User: The target is a winged helix-turn-helix domain-containing protein from Providencia: MTDLPTVQNLMDNIDYNEKESMILLSGNVVYNPLKRTLSREKNVVNLSENESCLLKLLLIKTNSKREVMYEIWEKRGTIVTESSYYKLVRQLRQSFKKVDSMKI
The starting nanobody is: QVQLQESGGGLVMTGGSLRLSCAVSGRTSGISIMAWFRQAPGKEREFVSGMLALIELTYSADSVKDRFTISRDKTKNTVYLQMNSLKPEDTAVYYCAAREPSPSTSTTPVEFYSYWGQGTQVTVSS

Structure prediction before any mutation:
Amino acid sequence: MTDLPTVQNLMDNIDYNEKESMILLSGNVVYNPLKRTLSREKNVVNLSENESCLLKLLLIKTNSKREVMYEIWEKRGTIVTESSYYKLVRQLRQSFKKVDSMKI
Amino acid sequence: QVQLQESGGGLVMTGGSLRLSCAVSGRTSGISIMAWFRQAPGKEREFVSGMLALIELTYSADSVKDRFTISRDKTKNTVYLQMNSLKPEDTAVYYCAAREPSPSTSTTPVEFYSYWGQGTQVTVSS
Repeated sequence: MTDLPTVQNLMDNIDYNEKESMILLSGNVVYNPLKRTLSREKNVVNLSENESCLLKLLLIKTNSKREVMYEIWEKRGTIVTESSYYKLVRQLRQSFKKVDSMKI
Repeated sequence: QVQLQESGGGLVMTGGSLRLSCAVSGRTSGISIMAWFRQAPGKEREFVSGMLALIELTYSADSVKDRFTISRDKTKNTVYLQMNSLKPEDTAVYYCAAREPSPSTSTTPVEFYSYWGQGTQVTVSS
């Protein structure tokens, strides 16, 4: 029992170093995986847990659509359809549009 | 190994348009991001526009976001940069770049991207 939380932490954190620095996606658009934010200058858009997980997966390793669905939902015991995947992709696109269109 | 080769640069008048092409060859299945950069004389290489390959989500630098569009033709393994409403300050060598997925996170664009083309000159005259 005492080893279970440690094993869970390792499994949850193996593909992401939680102390890694922010990722600069453009000269002024920054992704912070620890805070789950996209930012541009003073403007900050919060990403959902799943949006941040999707963006991180796309940056860290090669993925197919099937692999993304496994990592985000099925690994945690949630069975979803492709419509959940496409909805998540739309949400992430909306977050990128939001950070671009926010007032300076 | 991935090889990138830009083409389509040249001389154009202010207000004109150009489309740059980046031919992508080699083992392309591992590419996570395709991007365009540019470097003007005496300046550092700067990000222009990028695409997350799997979901084709695009994003651009503020200076070009209303004028430049990145796109891809998967059947030709070619990435494009459509440049409209060109200004003299767009004069630069334009580079195509590609990222393989990596757990390493760098704030330096040159280190963040794994493969680079040789560049193509764009000159915008008044």
Where do they meet?

Reply: With each chain numbered sequentially, the binder's CDR2 covers target helix residues L58, V89, L92, R93 and F96, while CDR3 runs past target I23 and L59 to T62. All structures and binding effects here are computed and may be mistaken.

User: In CDR3, P103 grazes target I60 and S104 makes no lasting contact. Does P103->N/S104->A render the binder less effective at binding the target?

Reply: No, it is predicted to be more effective, and becomes the running best. Neither residue gains contacts, but binder T105 now reaches target E20 and S21, perhaps because the loop relaxes without proline.

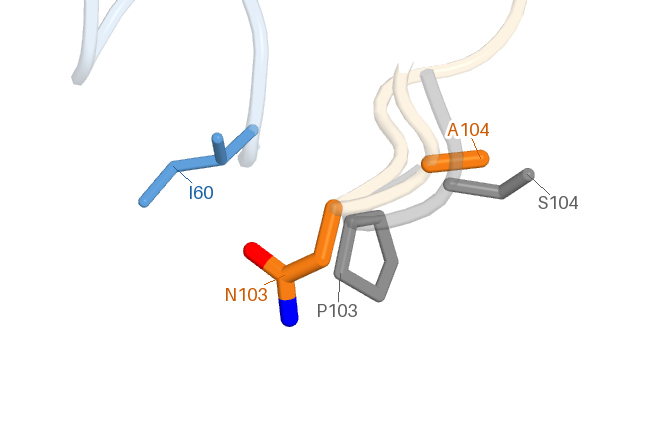
P103->N/S104->A near target I60, with old side chains gray, new ones orange and target residues blue. Only one of the repeated predictions is pictured each time, with dashes for its possible hydrogen bonds; the description keeps to bonds found in a majority of the models.

User: L54 rests against target L58, N63 and S64, S102 hydrogen-bonds to target L59's backbone, and T105 lies along target E20 to I23. Does the L54->Q/S102->V/T105->S variant still hold onto the target as well as before?

Reply: No, its predicted hold is weaker. Q54 bonds to target N63's backbone, but V102 and S105 lose contact, suggesting a loosened CDR3.

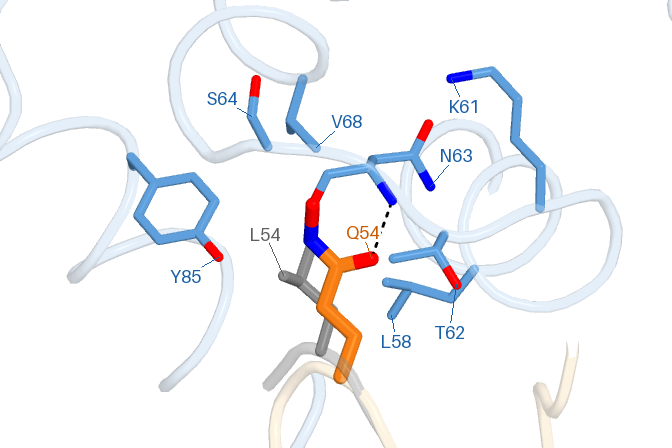
L54->Q among target L58, N63 and S64.

User: With the same starting contacts, how does L54->W/S102->W stack up against the running best on binding?

Reply: Far behind it in the predictions, with no reliable placement on the target. Either tryptophan might be too bulky.

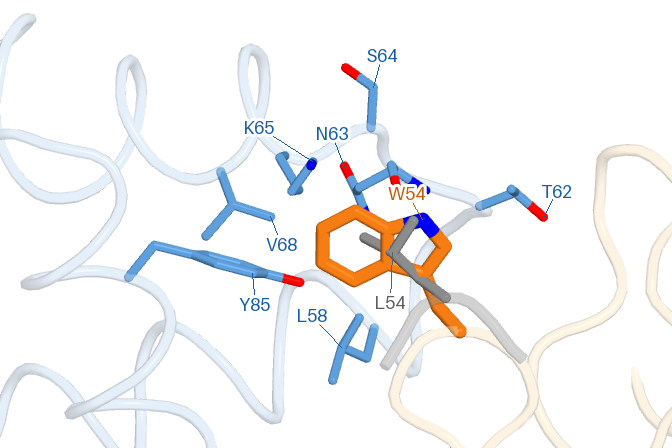
L54->W beside target L58, N63 and K65.

User: S32 in CDR1 brushes target L58 and L59, and T108 in CDR3 brushes target L24. I'm curious whether S32->F/T108->F leaves the target bound more firmly.

Reply: No, far less firmly, as modelled. F108 covers target L24, S26 and G27, but F32 finds no partner and binder Y59 leaves target F96. The rings may unseat the binder.

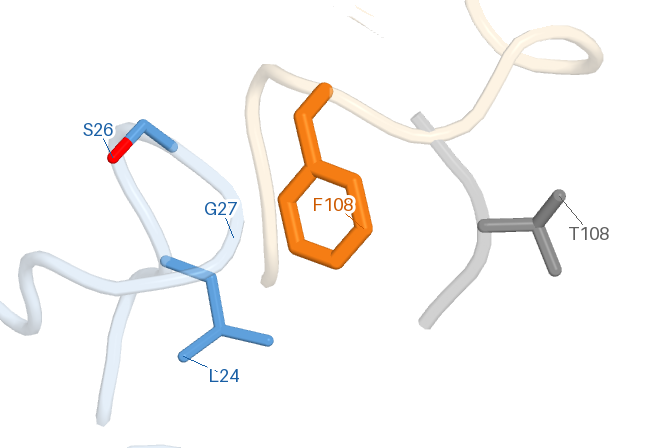
T108->F by target L24, S26 and G27, with the old binder overlaid on the new pose.

User: P101 sits against target I60, K61 and T62, N103 grazes target I60, and S106 pairs backbones with target L24. What happens to affinity with P101->W/N103->F/S106->V?

Reply: Predicted affinity falls sharply, and no dependable pose emerges. Larger hydrophobic side chains may distort this closely fitted loop.

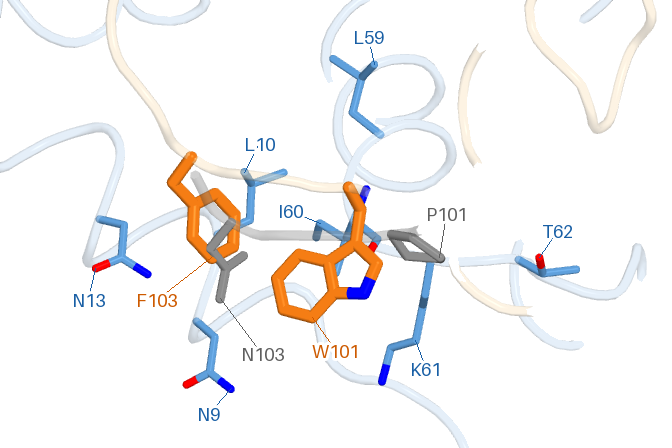
P101->W/N103->F near target I60, K61 and T62.

User: S29 skims target T62, and Y59 leans on target L25 and F96. Does S29->N/Y59->K make the binder less effective?

Reply: Yes, much less by prediction, with no trustworthy pose. Lysine plausibly suits those hydrophobic partners poorly, though its effect isn't isolated.

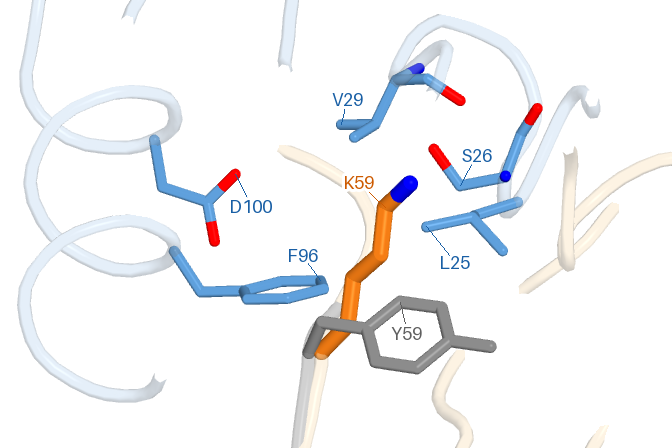
Y59->K near target L25 and F96, overlaid on the earlier pose.

User: S32 brushes target L58 and L59, L57 nestles against target L92, R93 and F96, and T107 touches target M11. Does S32->A/L57->F/T107->Q hold on as well as before?

Reply: No, it is expected to hold far less well, and its placement is uncertain. A ring at 57 may crowd the target helix, but the other edits could contribute.

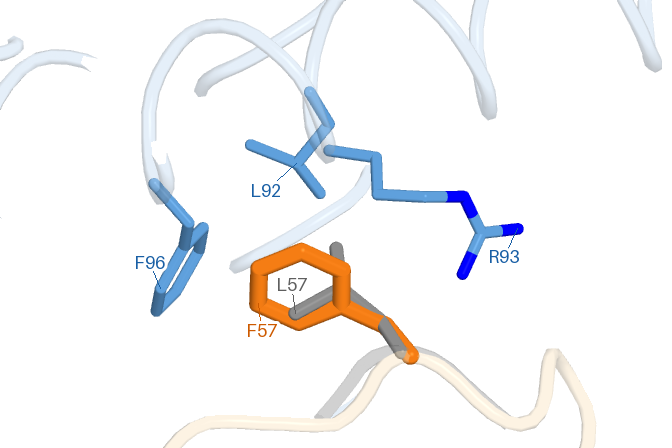
L57->F against target L92, R93 and F96, overlaid on the earlier pose.

User: P109 lies against target L24 and S26. How does S32->A/P109->S stack up?

Reply: Far ahead in predicted binding, so both edits join the running best. S109 loses contact and A32 touches only lightly, but binder S29 and I31 gain backbone hydrogen bonds to target N63, and binder L52 meets target L58. The pair may let the loops settle better.

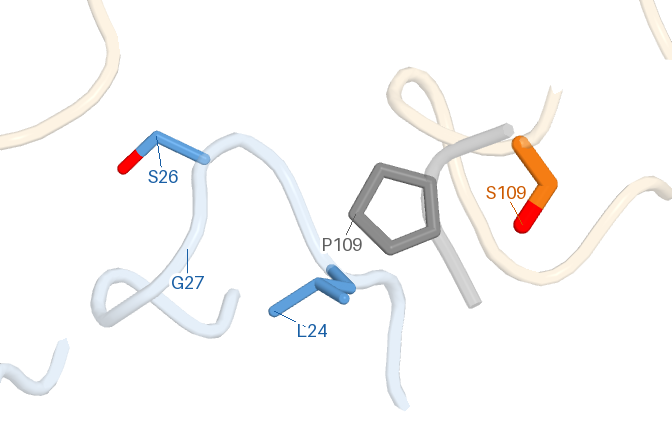
P109->S near target L24, S26 and G27.

User: S29 now bonds to target N63, and S102 to target L59 and I60. Does S29->D/S102->T leave the target bound more firmly?

Reply: No, about as firmly in the model, so it isn't kept. The bonds persist, probably because they use the binder's backbone.

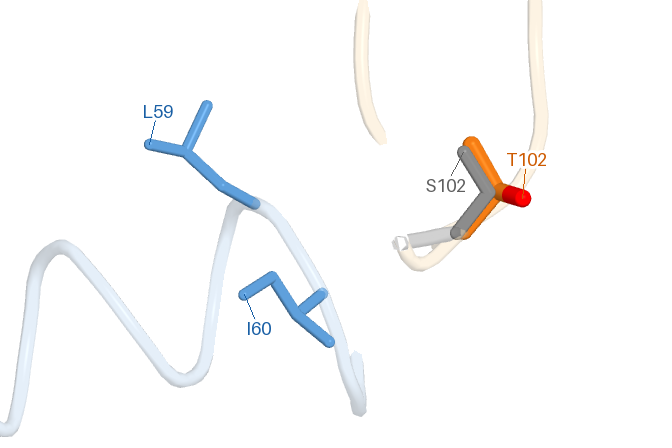
S102->T beside target L59 and I60.

User: L57 still meets target L92, R93 and F96, and P101 target I60 to T62. What happens to affinity with L57->F/P101->L?

Reply: Computed affinity drops steeply. The binder shifts: F57 keeps only target F96, L101 moves to target L10, and CDR1's bonds to target N63 vanish. Shape seems to matter beyond hydrophobicity.

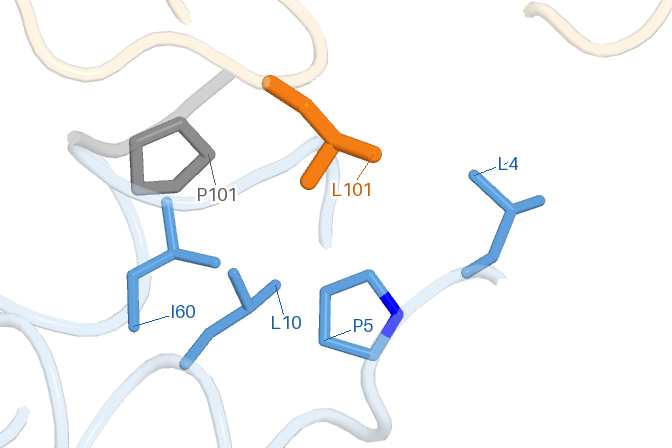
P101->L near target L10 and I60, with the old binder overlaid on the new pose.

User: I31's backbone bonds to target N63, and L57 sits as before. Does I31->Y/L57->D make the binder less effective?

Reply: Yes, far less in the predictions, which find no credible pose. Burying a charge beside target L92 and F96 is probably costly, though Y31 may also interfere.

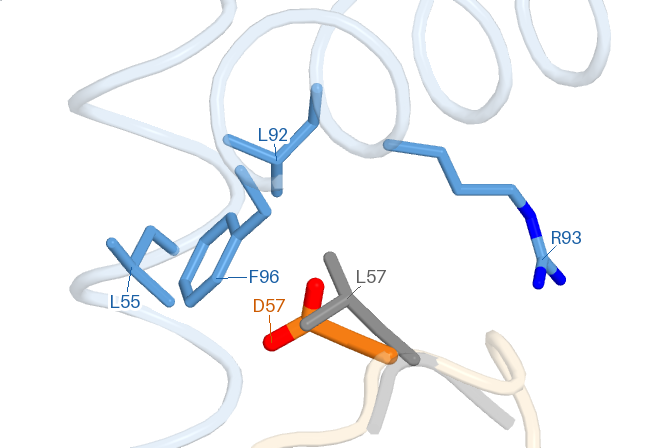
L57->D by target L92, R93 and F96, overlaid on the earlier pose.

User: S29 bonds to target N63, L54 touches target L58 and N63 to K65, and T108 touches target S26. Does S29->F/L54->Q/T108->V hold on as well?

Reply: Yes, about as well by prediction, and the running best stays. Q54 keeps only target L58 and CDR1's bonds to target N63 go, but F29 meets target T62 and V108 adds target L24. Gains may offset losses.

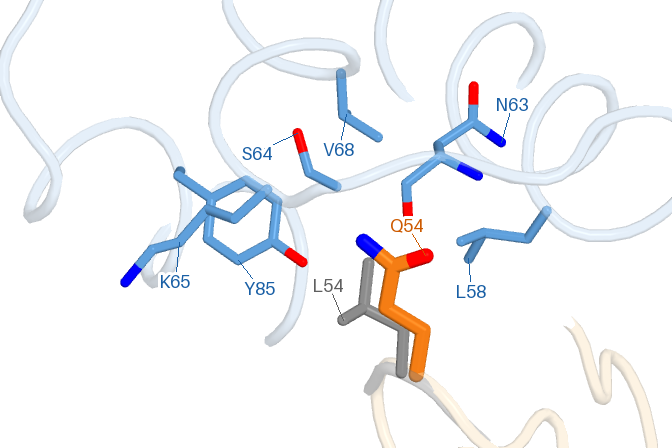
L54->Q near target L58, N63 and K65.

User: S102 pairs with target L59 and I60, and T108 touches target S26. How does S102->T/T108->V stack up?

Reply: Roughly level as computed, so it isn't adopted. T102 preserves the backbone bonds, and V108's added contact with target L24 apparently counts for little.

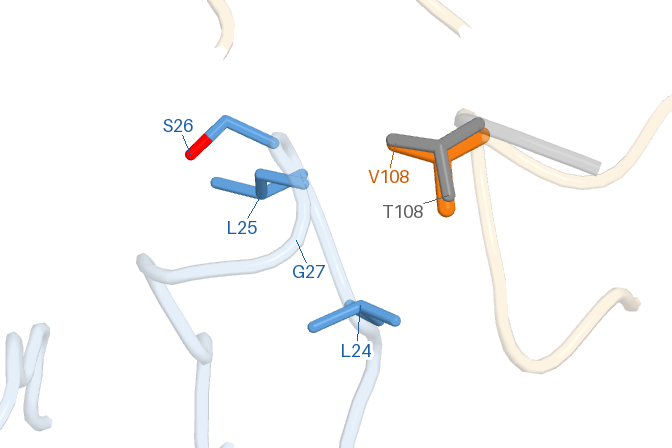
T108->V along target L24 to G27.

User: L52 touches target L58, Y59 touches target L25, and S102 is unchanged. Does L52->F/Y59->W/S102->T leave the target bound more firmly?

Reply: No, the predicted hold is similar, and the running best stands. F52 adds target L55 and L59, while W59 bonds to target L25's backbone and reaches target F96. Lost bonds to target R93 and I60 may cancel those gains.

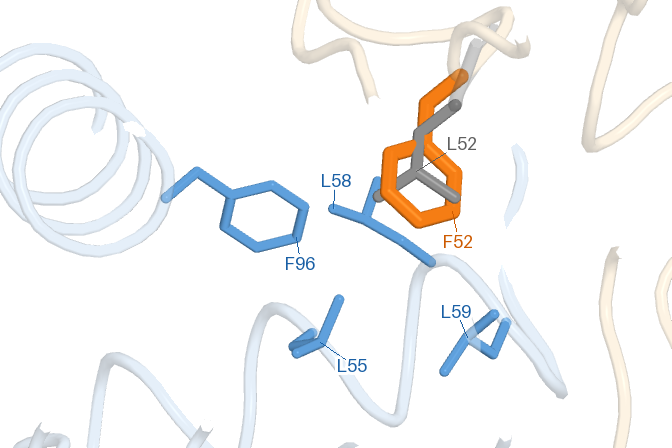
L52->F among target L55, L58 and L59.

User: S29 and S102 have their backbone bonds, while S114 has no stable contact. What happens to affinity with S29->D/S102->T/S114->P?

Reply: Predicted affinity holds steady, and nothing is carried forward. The bonds survive and P114 stays off the target, which likely explains the tie.

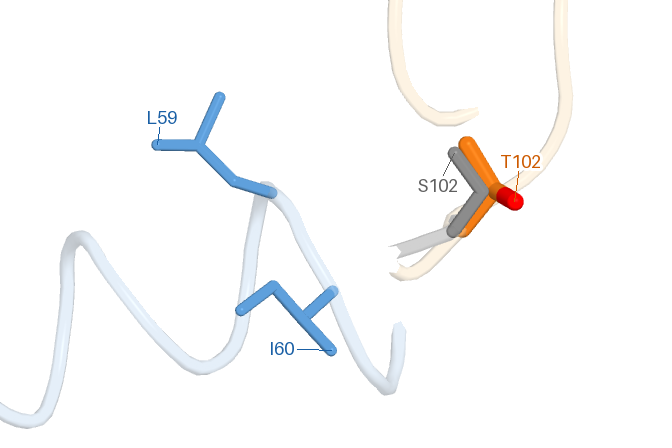
S102->T next to target L59 and I60.

User: M34 makes no lasting contact, S102 pairs backbones with target L59 and I60, and T105 does so with target L24. Does M34->F/S102->T/T105->D make the binder less effective?

Reply: No, it is modelled as more effective and becomes the running best. D105 keeps its backbone bond and adds a salt bridge to target K19 and a hydrogen bond to target S21. T102 retains only target L59, and F34 stays off the target. The charge pairing is a plausible cause, but an indirect effect of F34 remains possible.

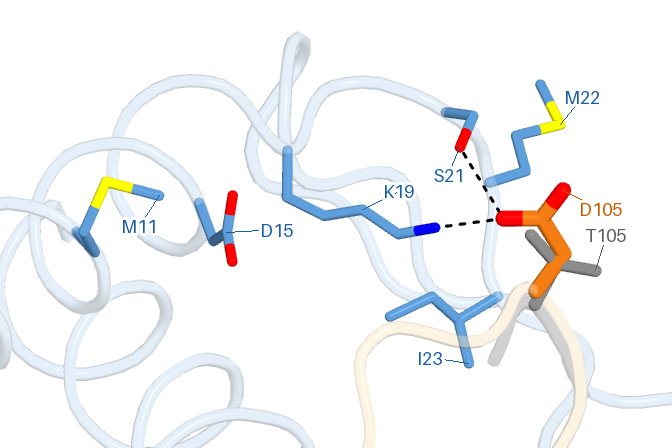
T105->D near target K19 and S21.

User: L54 touches target L58 and N63 to K65, T58 grazes target F96, and T102 bonds to target L59. Does L54->H/T58->N/T102->K hold on as well?

Reply: No, it is predicted to hold less well. H54 adds hydrogen bonds to target N63, K65 and Y85, and K102 pairs with target L59 and I60, while N58 loses contact and binder L52 leaves target L58. These contacts don't clearly explain the decline.

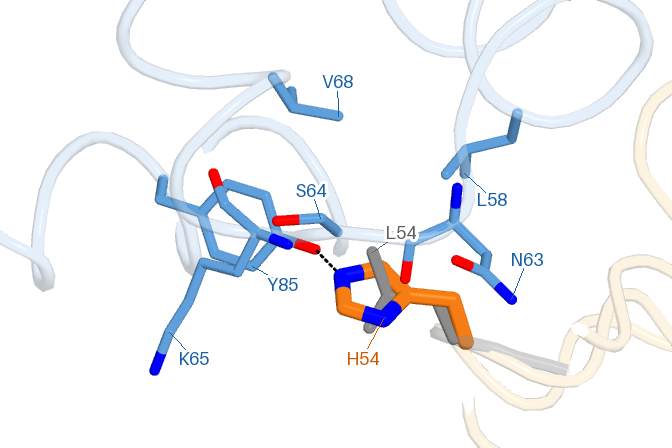
L54->H among target N63, K65 and Y85.

User: Which design is best overall, and what does this target want?

Reply: The best carries S32->A/M34->F/S102->T/P103->N/S104->A/T105->D/P109->S and is predicted to bind far better than the start, with a confidently modelled interface: QVQLQESGGGLVMTGGSLRLSCAVSGRTSGIAIFAWFRQAPGKEREFVSGMLALIELTYSADSVKDRFTISRDKTKNTVYLQMNSLKPEDTAVYYCAAREPTNADSTTSVEFYSYWGQGTQVTVSS

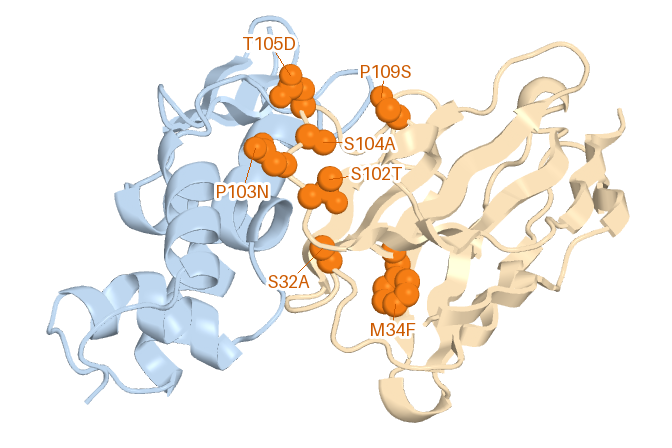
The final complex, with the target pale blue, the binder pale orange and changed side chains as orange spheres.

The predictions favor a hydrophobic CDR2: binder L52, L54 and I55 around target L58, leucine at 57 against target L92, R93 and F96, and an aromatic at 59 by target L25. In the framework, binder D62 pairs with target R40.

Around that core, they favor backbone hydrogen bonds from binder 29 and 31 to target N63, from serine or threonine at 102 to target L59, and from 105 and 107 to target L24. The best design also keeps proline at 101, has alanine at 32, drops the prolines at 103 and 109, and sets aspartate at 105 opposite target K19.

They disfavor variants with large rings at binder 32, 57, 101 or 102, or a charge at 57 or 59. Every edit came with others, so these individual preferences are inferences.